The target was a MIP18 family-like domain-containing protein.

Target sequence: MIERIWEKLREVKDPEVGRSIVELGLVDEVRYENGVVYVTFHPTTPFCPSTLSVQMGVDIYVRVSELEGVRNAIVRIKDHAYEKLVNELIDLNIRKISGP

Starting minibinder sequence: SRIKFLLIAVFRGDSPTSRRLARRFERKMERIIREADRENDEALAEEVRAAARREVREVEEEARRLGEPEFGVEVPVNVYRFKN

The two are predicted to dock like this:
């Protein structure tokens, strides 16, 4: 499972750089427990525009959620100048695309 | 497959007028996105982006008319495909 999650994460690109977040070394932690994926990542700089950081977080959620055996995914950013706000916006926007 | 469009908006300006304009913009875009989602057609992506750009122009022009020239909005629109 963990290897399949990393394969999905390679599909996620930093929208500023246009390269995989895995290639850029932005993924800090990946865990899989009881059908739930946990991903922690950081932006290329602490001052990455909040819209782009939220976009990366939502993209991570969508890609890992495509895997069989994943019933949910929890995505967190660290080392962003507006870390708390960006995490709140990630959760908000995930709810928008996960609903009916 | 289920297609979902997501508009991520971050607003500049924090006056009461700017906040009202932001909420109005969000409600308009929410309606547009809901209609696009119902069509379940990925090909609508450019139409949704064009609508978002039009709504940005309109709300920013209204902000200027109301004396809020600092008001602005950034709005990436993403398309997601979900398997059933």
């Amino acid at each position: 499972m963990i290897e399949r999650i990393w394969e999905k994460l390679r599909e996620v690109k930093d929208p500023e750089v246009g390269r995989s977040i895995v290639e850029l070394g932005l993924v800090d932690e990946v865990r899989y427990e009881n059908g739930v994926v946990y991903v922690t990542f950081h932006p290329t700089t602490p001052f990455c525009p909040s819209t782009l950081s939220v976009q990366m977080g939502v993209d991570i959620y969508v890609r890992v959620s495509e895997l069989e055996g994943v019933r949910n995914a929890i995505v967190r950013i660290k080392d962003h100048a507006y870390e708390k706000l960006v995490n709140e916006l990630i959760d908000l926007n995930i709810r928008k695309i996960s609903g009916p | 497959s289920r297609i979902k469009f997501l508009l991520i908006a971050v607003f500049r300006g924090d006056s009461p007028t700017s906040r009202r304009l932001a909420r109005r913009f969000e409600r308009k875009m929410e309606r547009i996105i809901r209609e696009a989602d119902r069509e379940n057609d990925e090909a609508l992506a450019e139409e949704v982006r064009a609508a978002a750009r039009r709504e940005v122009r309109e709300v920013e022009e209204e902000a200027r008319r109301l004396g809020e020239p600092e008001f602005g909005v950034e709005v990436p629109v993403n398309v997601y495909r979900f398997k059933n």

Every structure and effect on binding described here was computed, so each is a presumably reasonable estimate and none is a measurement.

## Step 1: Leu6 to Ile

Mutating binder Leu6 to Ile gave a predicted loss, and the starting design remained the reference. Leu6 sat on the binder's first strand, against target Val58, Asn93, Lys96 and Ile97, whereas the mutant could not be placed on the target with confidence. Isoleucine has the same volume as leucine but branches closer to the backbone, which suggests that shape mattered here as well as hydrophobicity.

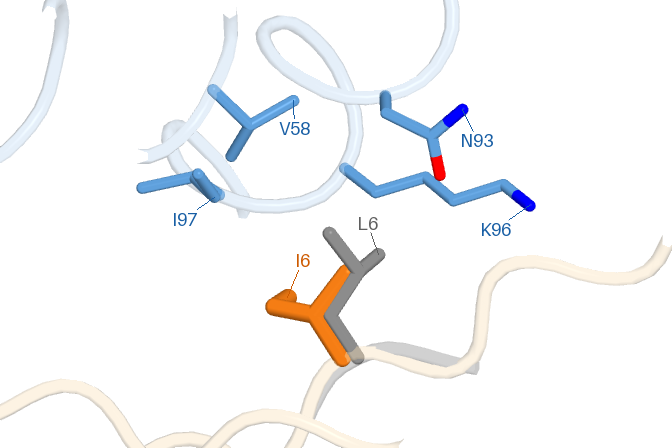
Binder Leu6 to Ile, with the old side chain in gray, the new one in orange, and target Val58, Asn93, Lys96 and Ile97 in blue. Throughout, dashed lines are the polar contacts of just the one model drawn; only those that persist from model to model count as bonds in the text.

## Step 2: Glu74 to Trp

On the binder's second strand, Glu74 to Trp was predicted to impair binding and was dropped. The glutamate had only grazed target Thr51. An indole can bury much more surface, but no reliable complex emerged with it, perhaps because so large and rigid a ring was hard to accommodate beside the threonine.

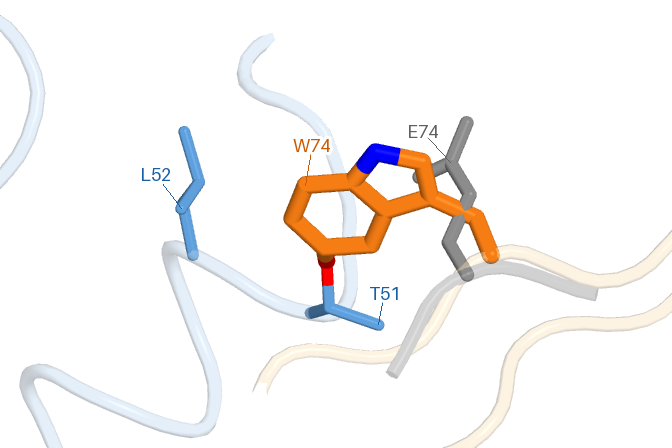
Binder Glu74 to Trp beside target Thr51 and Leu52.

## Step 3: Ile8 to Gly

The predicted effect of binder Ile8 to Gly was negative. From the first strand, the isoleucine had rested on a helical patch of the target formed by Thr51, Val54 and Gln55; without it, the binder's position became uncertain. Glycine offers no side chain for packing and tends to destabilize strands, and either could have contributed.

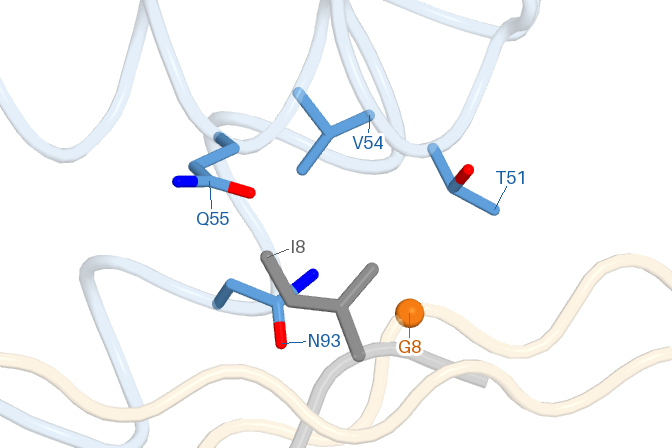
Binder Ile8 to Gly with target Thr51, Val54, Gln55 and Asn93.

## Step 4: Arg81 to Val

Replacing binder Arg81 with Val was predicted to be damaging. This second-strand arginine had made no consistent contact with the target, and valine usually suits a strand, yet the mutant had no well-defined binding mode. The contacts did not explain the result.

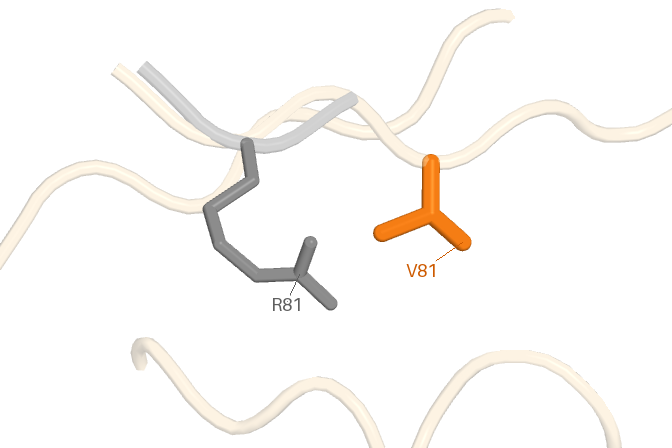
Binder Arg81 to Val, with the variant laid onto the reference pose and no target residue near enough to be drawn.

## Step 5: Lys4 to Met

Binder Lys4 to Met, early in the first strand, came out as a predicted loss. The lysine had donated a hydrogen bond to the backbone of Pro100, the target's last residue. Methionine keeps a long, flexible chain but cannot make that bond, and the mutant's docking was unreliable. A polar group able to reach the target's tail may have been what it lacked.

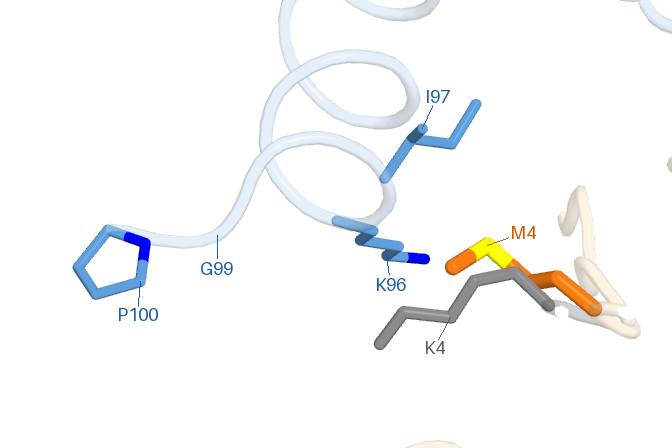
Binder Lys4 to Met near target Lys96, Ile97, Gly99 and Pro100.

## Step 6: Leu6 to Met

Changing binder Leu6 to Met was predicted to impair binding. Leucine's fit against target Val58, Asn93, Lys96 and Ile97 gave way to a complex too uncertain to interpret. As with isoleucine, being nonpolar and of similar size was not enough, so the patch probably preferred the forked tip of leucine to a longer, more mobile chain.

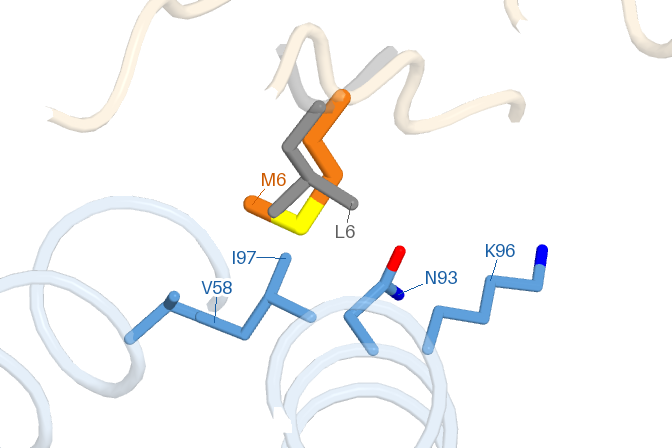
Binder Leu6 to Met among target Val58, Asn93, Lys96 and Ile97.

## Step 7: Val10 to Tyr

For binder Val10 to Tyr, the predicted effect was negative. Valine, further along the first strand, had leaned on target Thr51, but the tyrosine variant found no convincing placement. A threonine presents only a small nonpolar surface, which a compact side chain can cover and a phenol ring may have crowded.

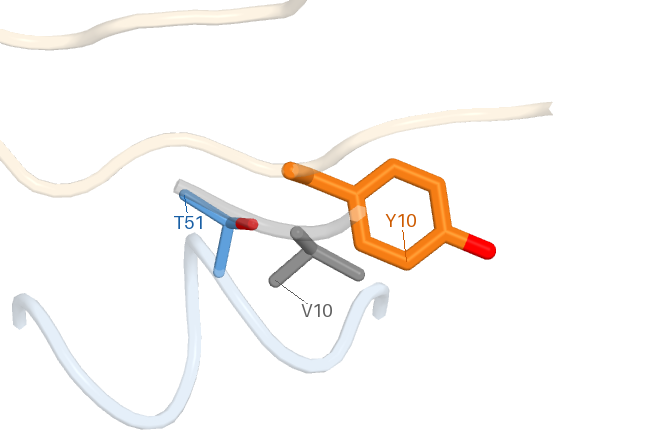
Binder Val10 to Tyr next to target Thr51.

## Step 8: Ile8 to Val

Shortening binder Ile8 to Val produced a predicted loss. Isoleucine had spanned target Thr51, Val54 and Gln55, and removing a single carbon left the pose in doubt. Because valine is an excellent strand former, this pointed to side-chain reach as a requirement here, beyond any backbone effect that glycine might have had.

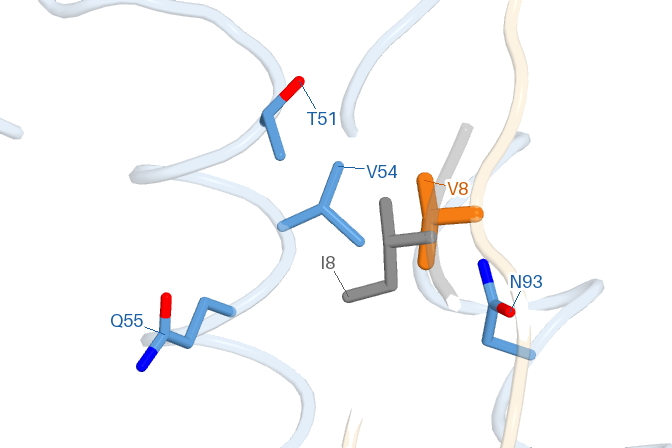
Binder Ile8 to Val with target Thr51, Val54, Gln55 and Asn93.

## Step 9: Glu74 to Val

Binder Glu74 to Val was predicted to be tolerated, with no clear change in either direction. Valine packed against target Thr51, which the glutamate had merely brushed, but further along the strand binder Phe82 lost its contact with target Ile97. The two changes may have offset each other. The mutation was not kept, and the starting design was still the reference.

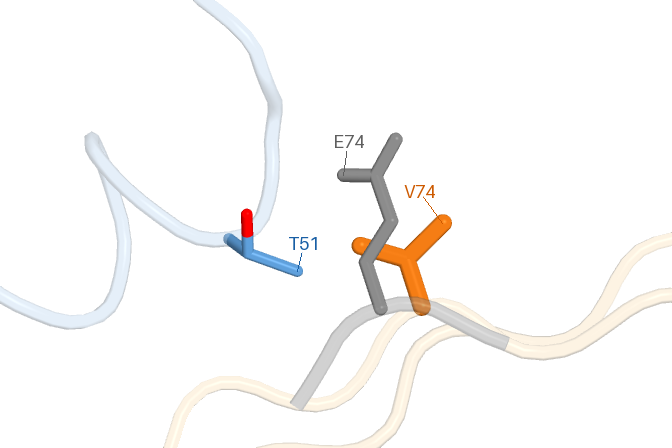
Binder Glu74 to Val beside target Thr51.

## Step 10: Ile8 to Ser

Serine in place of binder Ile8 was predicted to be damaging. No dependable arrangement replaced the isoleucine's packing on target Thr51, Val54 and Gln55. Serine is short and polar, so it probably covered little of that surface, and its hydroxyl would be costly to bury without a partner.

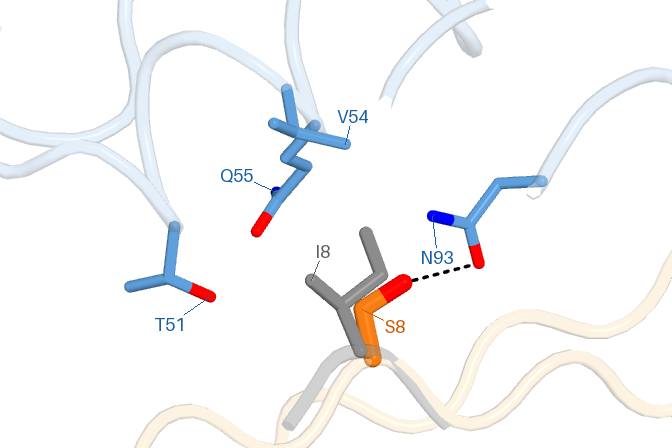
Binder Ile8 to Ser near target Thr51, Val54, Gln55 and Asn93.

## Step 11: Val10 to Asn

A predicted loss followed the mutation of binder Val10 to Asn. Where valine had met target Thr51, asparagine's contacts could not be assigned, because the whole complex was uncertain. Asparagine is polar and a poor strand former. Taken with the tyrosine result, this suggested a preference for a compact, nonpolar, β-branched residue.

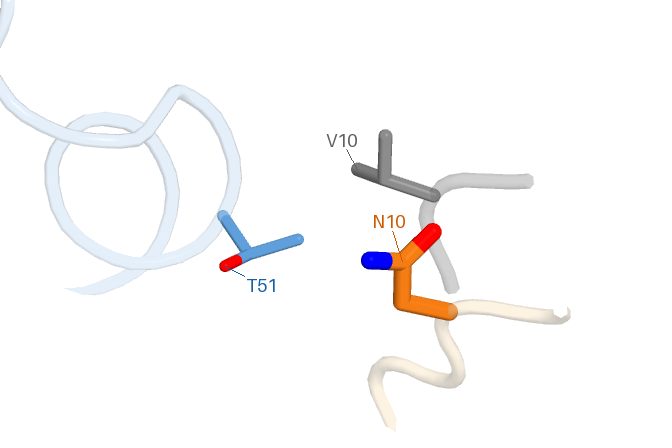
Binder Val10 to Asn next to target Thr51.

## Step 12: Lys4 to Ser

Mutating binder Lys4 to Ser was predicted to impair binding. Lysine had reached the backbone of target Pro100, while the serine variant lacked a trustworthy pose. Serine can form hydrogen bonds, but only close to its own strand, so it may simply have been too short to engage the target's tail.

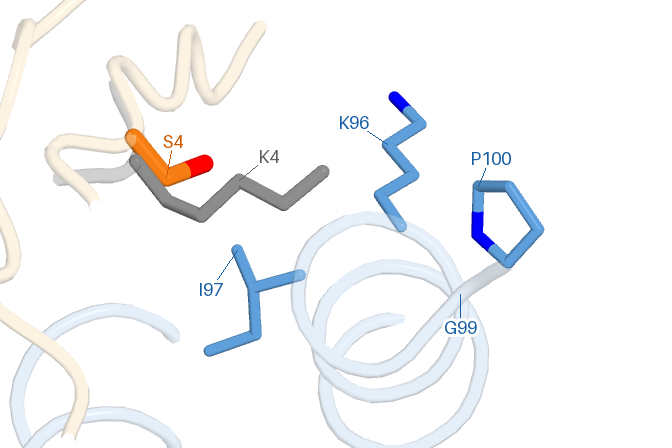
Binder Lys4 to Ser with target Lys96, Ile97, Gly99 and Pro100.

## Step 13: Ile8 to Met

Binder Ile8 to Met had a negative predicted effect. Methionine should have been long enough to take over isoleucine's contacts with target Thr51, Val54 and Gln55, yet the binder's placement was again unclear. With glycine, valine and serine also disfavored, the site seemed to need isoleucine's combination of bulk and β-branching.

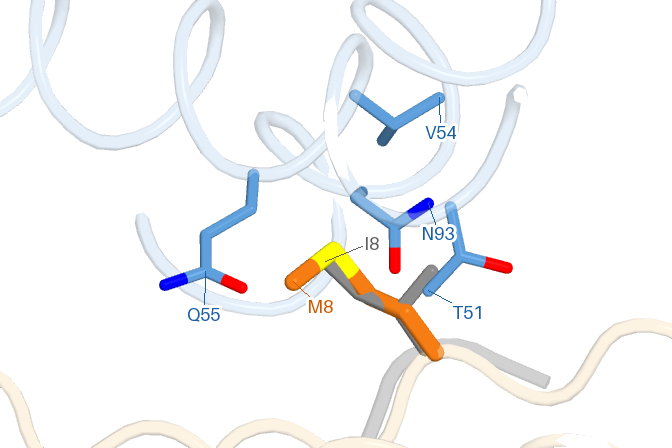
Binder Ile8 to Met among target Thr51, Val54, Gln55 and Asn93.

## Step 14: Asn78 to Lys

Mutating binder Asn78 to Lys gave a predicted gain, and this design became the reference. The asparagine, on the second strand, had lain against target Gln55. Lysine preserved that contact and added a salt bridge to target Asp59, a natural arrangement for a hydrocarbon stem with a positive tip. Binder Ile8 lost its packing on target Thr51, but the new charge pair apparently outweighed that cost.

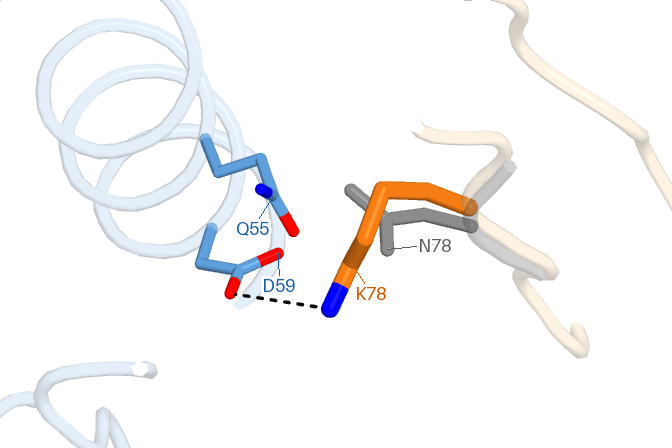
Binder Asn78 to Lys with target Gln55 and Asp59.

## Step 15: Leu6 to Glu

In the new reference, binder Leu6 to Glu was predicted to be severely damaging. Leucine had been seated against target Val58, Asn93, Lys96 and Ile97, and the glutamate variant yielded no credible complex. Although the nearby target lysine offered a possible charge partner, stripping water from a carboxylate next to valine and isoleucine probably cost much more than such a pair could return.

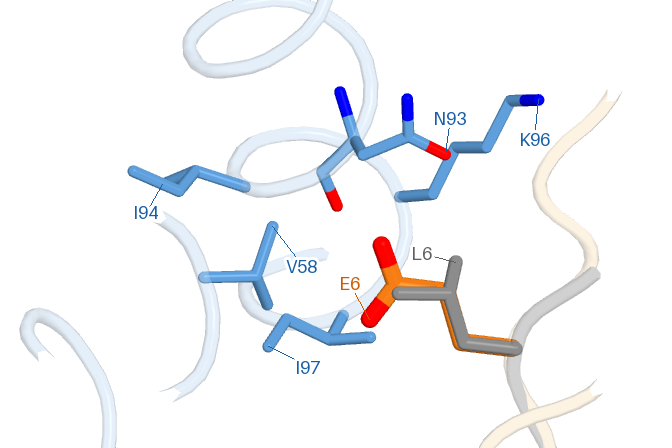
Binder Leu6 to Glu, with the variant laid onto the reference pose beside target Val58, Asn93, Ile94, Lys96 and Ile97.

## Step 16: Glu74 to Phe

Binder Glu74 to Phe brought a large predicted loss. In the reference carrying Lys78, the glutamate formed a hydrogen bond with target Thr51. Phenylalanine cannot supply that bond, and the mutant's position was unresolved. Since valine had been tolerated in the starting design and tryptophan had not, aromatic bulk was a plausible common cause, perhaps compounded here by the missing hydrogen bond.

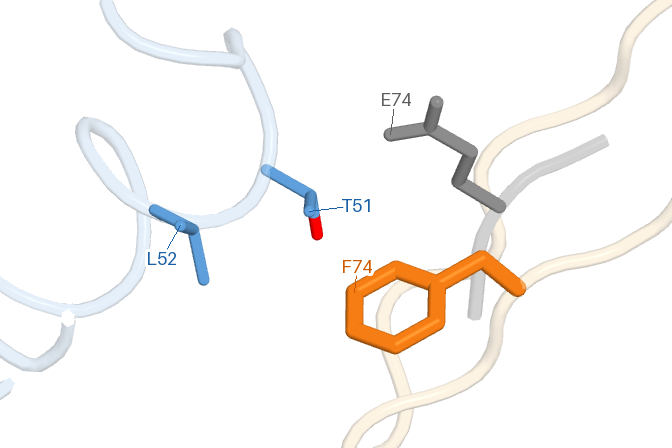
Binder Glu74 to Phe beside target Thr51 and Leu52.

## Step 17: Lys4 to Glu

Changing binder Lys4 to Glu was predicted to improve binding greatly, and the mutation joined Lys78 in the reference. By this stage Lys4 only skimmed target Lys96 and Ile97. Glutamate settled against target Ile97 and Ser98 and formed hydrogen bonds to the backbone of Ser98 and Gly99. A carboxylate can accept bonds from backbone NH groups, which lysine's amine cannot, and it combines polarity and reach in a way that methionine and serine do not, although those were tried before Lys78 was present.

The rest of the interface shifted too. Binder Arg2 gained a hydrogen bond to the backbone of target Gly99, while binder Ile8 and Glu74 picked up packing on target Asn93 and Thr51, respectively. Binder Leu6 gave up its packing on target Val58 and Asn93. The predicted gain most likely came from a better hold on the target's tail.

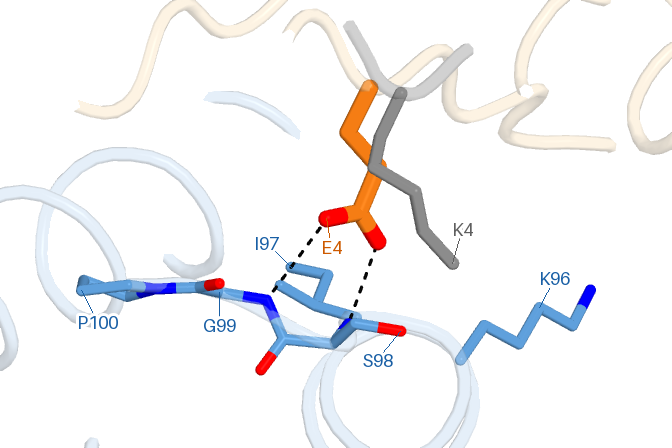
Binder Lys4 to Glu alongside target Lys96, Ile97, Ser98, Gly99 and Pro100.

## Step 18: Pro76 to Leu

Binder Pro76 to Leu was predicted to be advantageous and was carried into the reference with Glu4 and Lys78. Both side chains touched target Thr51 and Gln55, so the partners at this position were unchanged. Leucine, however, projects further and restores the backbone NH that proline lacks, which may have helped the second strand sit better.

Across on the first strand, binder Leu6 regained target Asn93, binder Ile8 exchanged target Asn93 for Thr51, and binder Val10 reached target Ser50. In return, binder Glu4 lost its hydrogen bond to the backbone of target Gly99, and binder Glu74 no longer packed against target Thr51. The benefit may therefore have come from a reseating of the sheet as a whole.

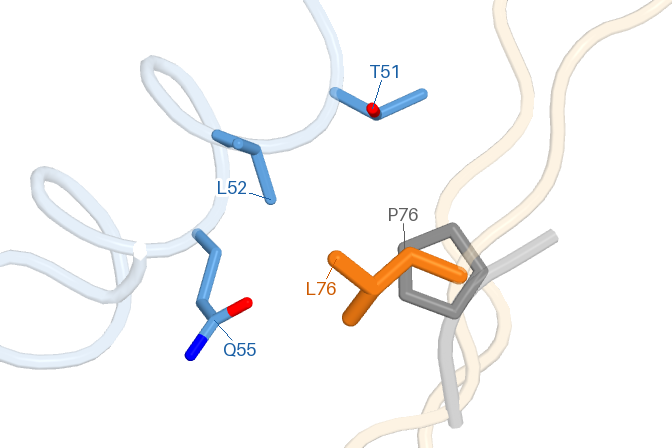
Binder Pro76 to Leu with target Thr51, Leu52 and Gln55.

## Step 19: Phe82 to Met

The predicted effect of binder Phe82 to Met was negative, so phenylalanine stayed. Its ring, near the end of the second strand, had lain against target Val62, Gly99 and Pro100, whereas methionine made only glancing contact with target Ile97. Binder Arg2 lost its hydrogen bond to the backbone of target Gly99, and binder Glu4 lost both its packing on target Ile97 and its bond to the Ser98 backbone.

A new backbone hydrogen bond between binder Leu7 and target Lys96, and new packing of binder Tyr80 on target Asp59, did not make up the difference. The flat ring had probably held the target's tail where the first strand could engage it.

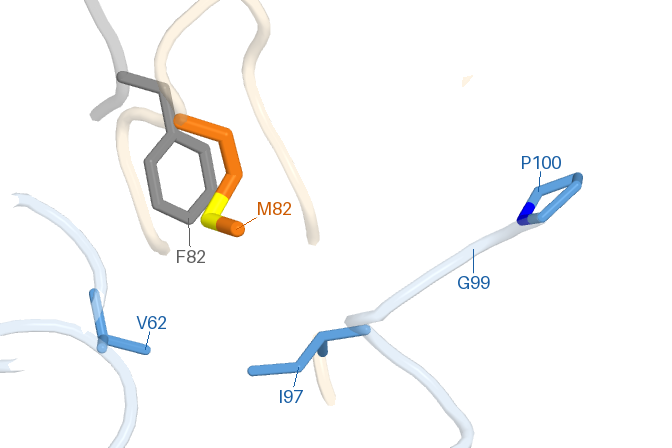
Binder Phe82 to Met near target Val62, Ile97, Gly99 and Pro100.

## The resulting design

The best design overall was that of step 18, which combined Lys4 to Glu, Pro76 to Leu and Asn78 to Lys. It showed a large predicted gain over the start, and its interface was modelled with confidence.

Final sequence: SRIEFLLIAVFRGDSPTSRRLARRFERKMERIIREADRENDEALAEEVRAAARREVREVEEEARRLGEPEFGVEVLVKVYRFKN

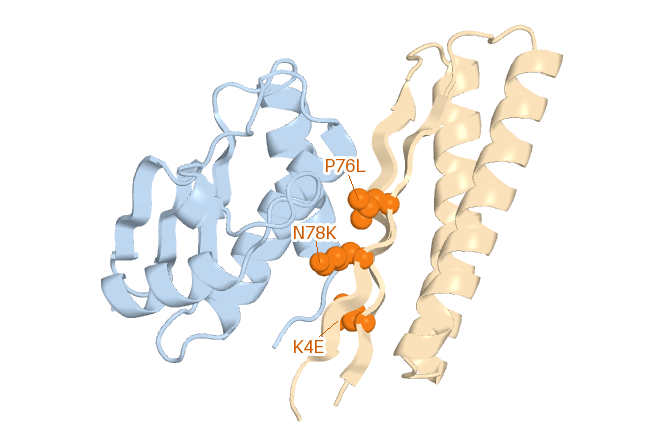
The whole final complex, with the target in pale blue, the binder in pale orange, and the side chains that differ from the start as orange spheres.

## What this target wants from a binder

The predictions favored a pair of strands that laid well-fitted aliphatic side chains across the target's helices. Binder Leu6 covered target Asn93, Lys96 and Ile97; binder Ile8 covered target Thr51, Val54 and Gln55; and binder Val10 met target Ser50, Thr51 and Leu89. Every substitution tried at these positions was a predicted loss, including conservative ones at 6 and 8. At binder position 76, leucine was preferred to proline against target Thr51 and Gln55.

Around target Asp59, the favored residues paired a packing surface with a polar tip. Binder Lys78 lay along target Gln55 and formed the salt bridge. Binder Tyr80, which was never varied, hydrogen-bonded to the same aspartate while resting on target Val58 and Val62.

At the target's tail, the predictions favored hydrogen bonds to the backbone, supported by an aromatic ring. Binder Glu4 bonded to target Ser98, binder Arg2 bonded to target Gly99, and binder Phe82 bridged target Val62, Gly99 and Pro100.

The choices they argued against were a negative charge at binder position 6, a smaller or unbranched residue at 8, tyrosine or asparagine at 10, an aromatic ring at 74, methionine or serine at 4, and methionine at 82. Valine at 81 was disfavored as well, so even a position with no stable target contact could not be assumed free to change.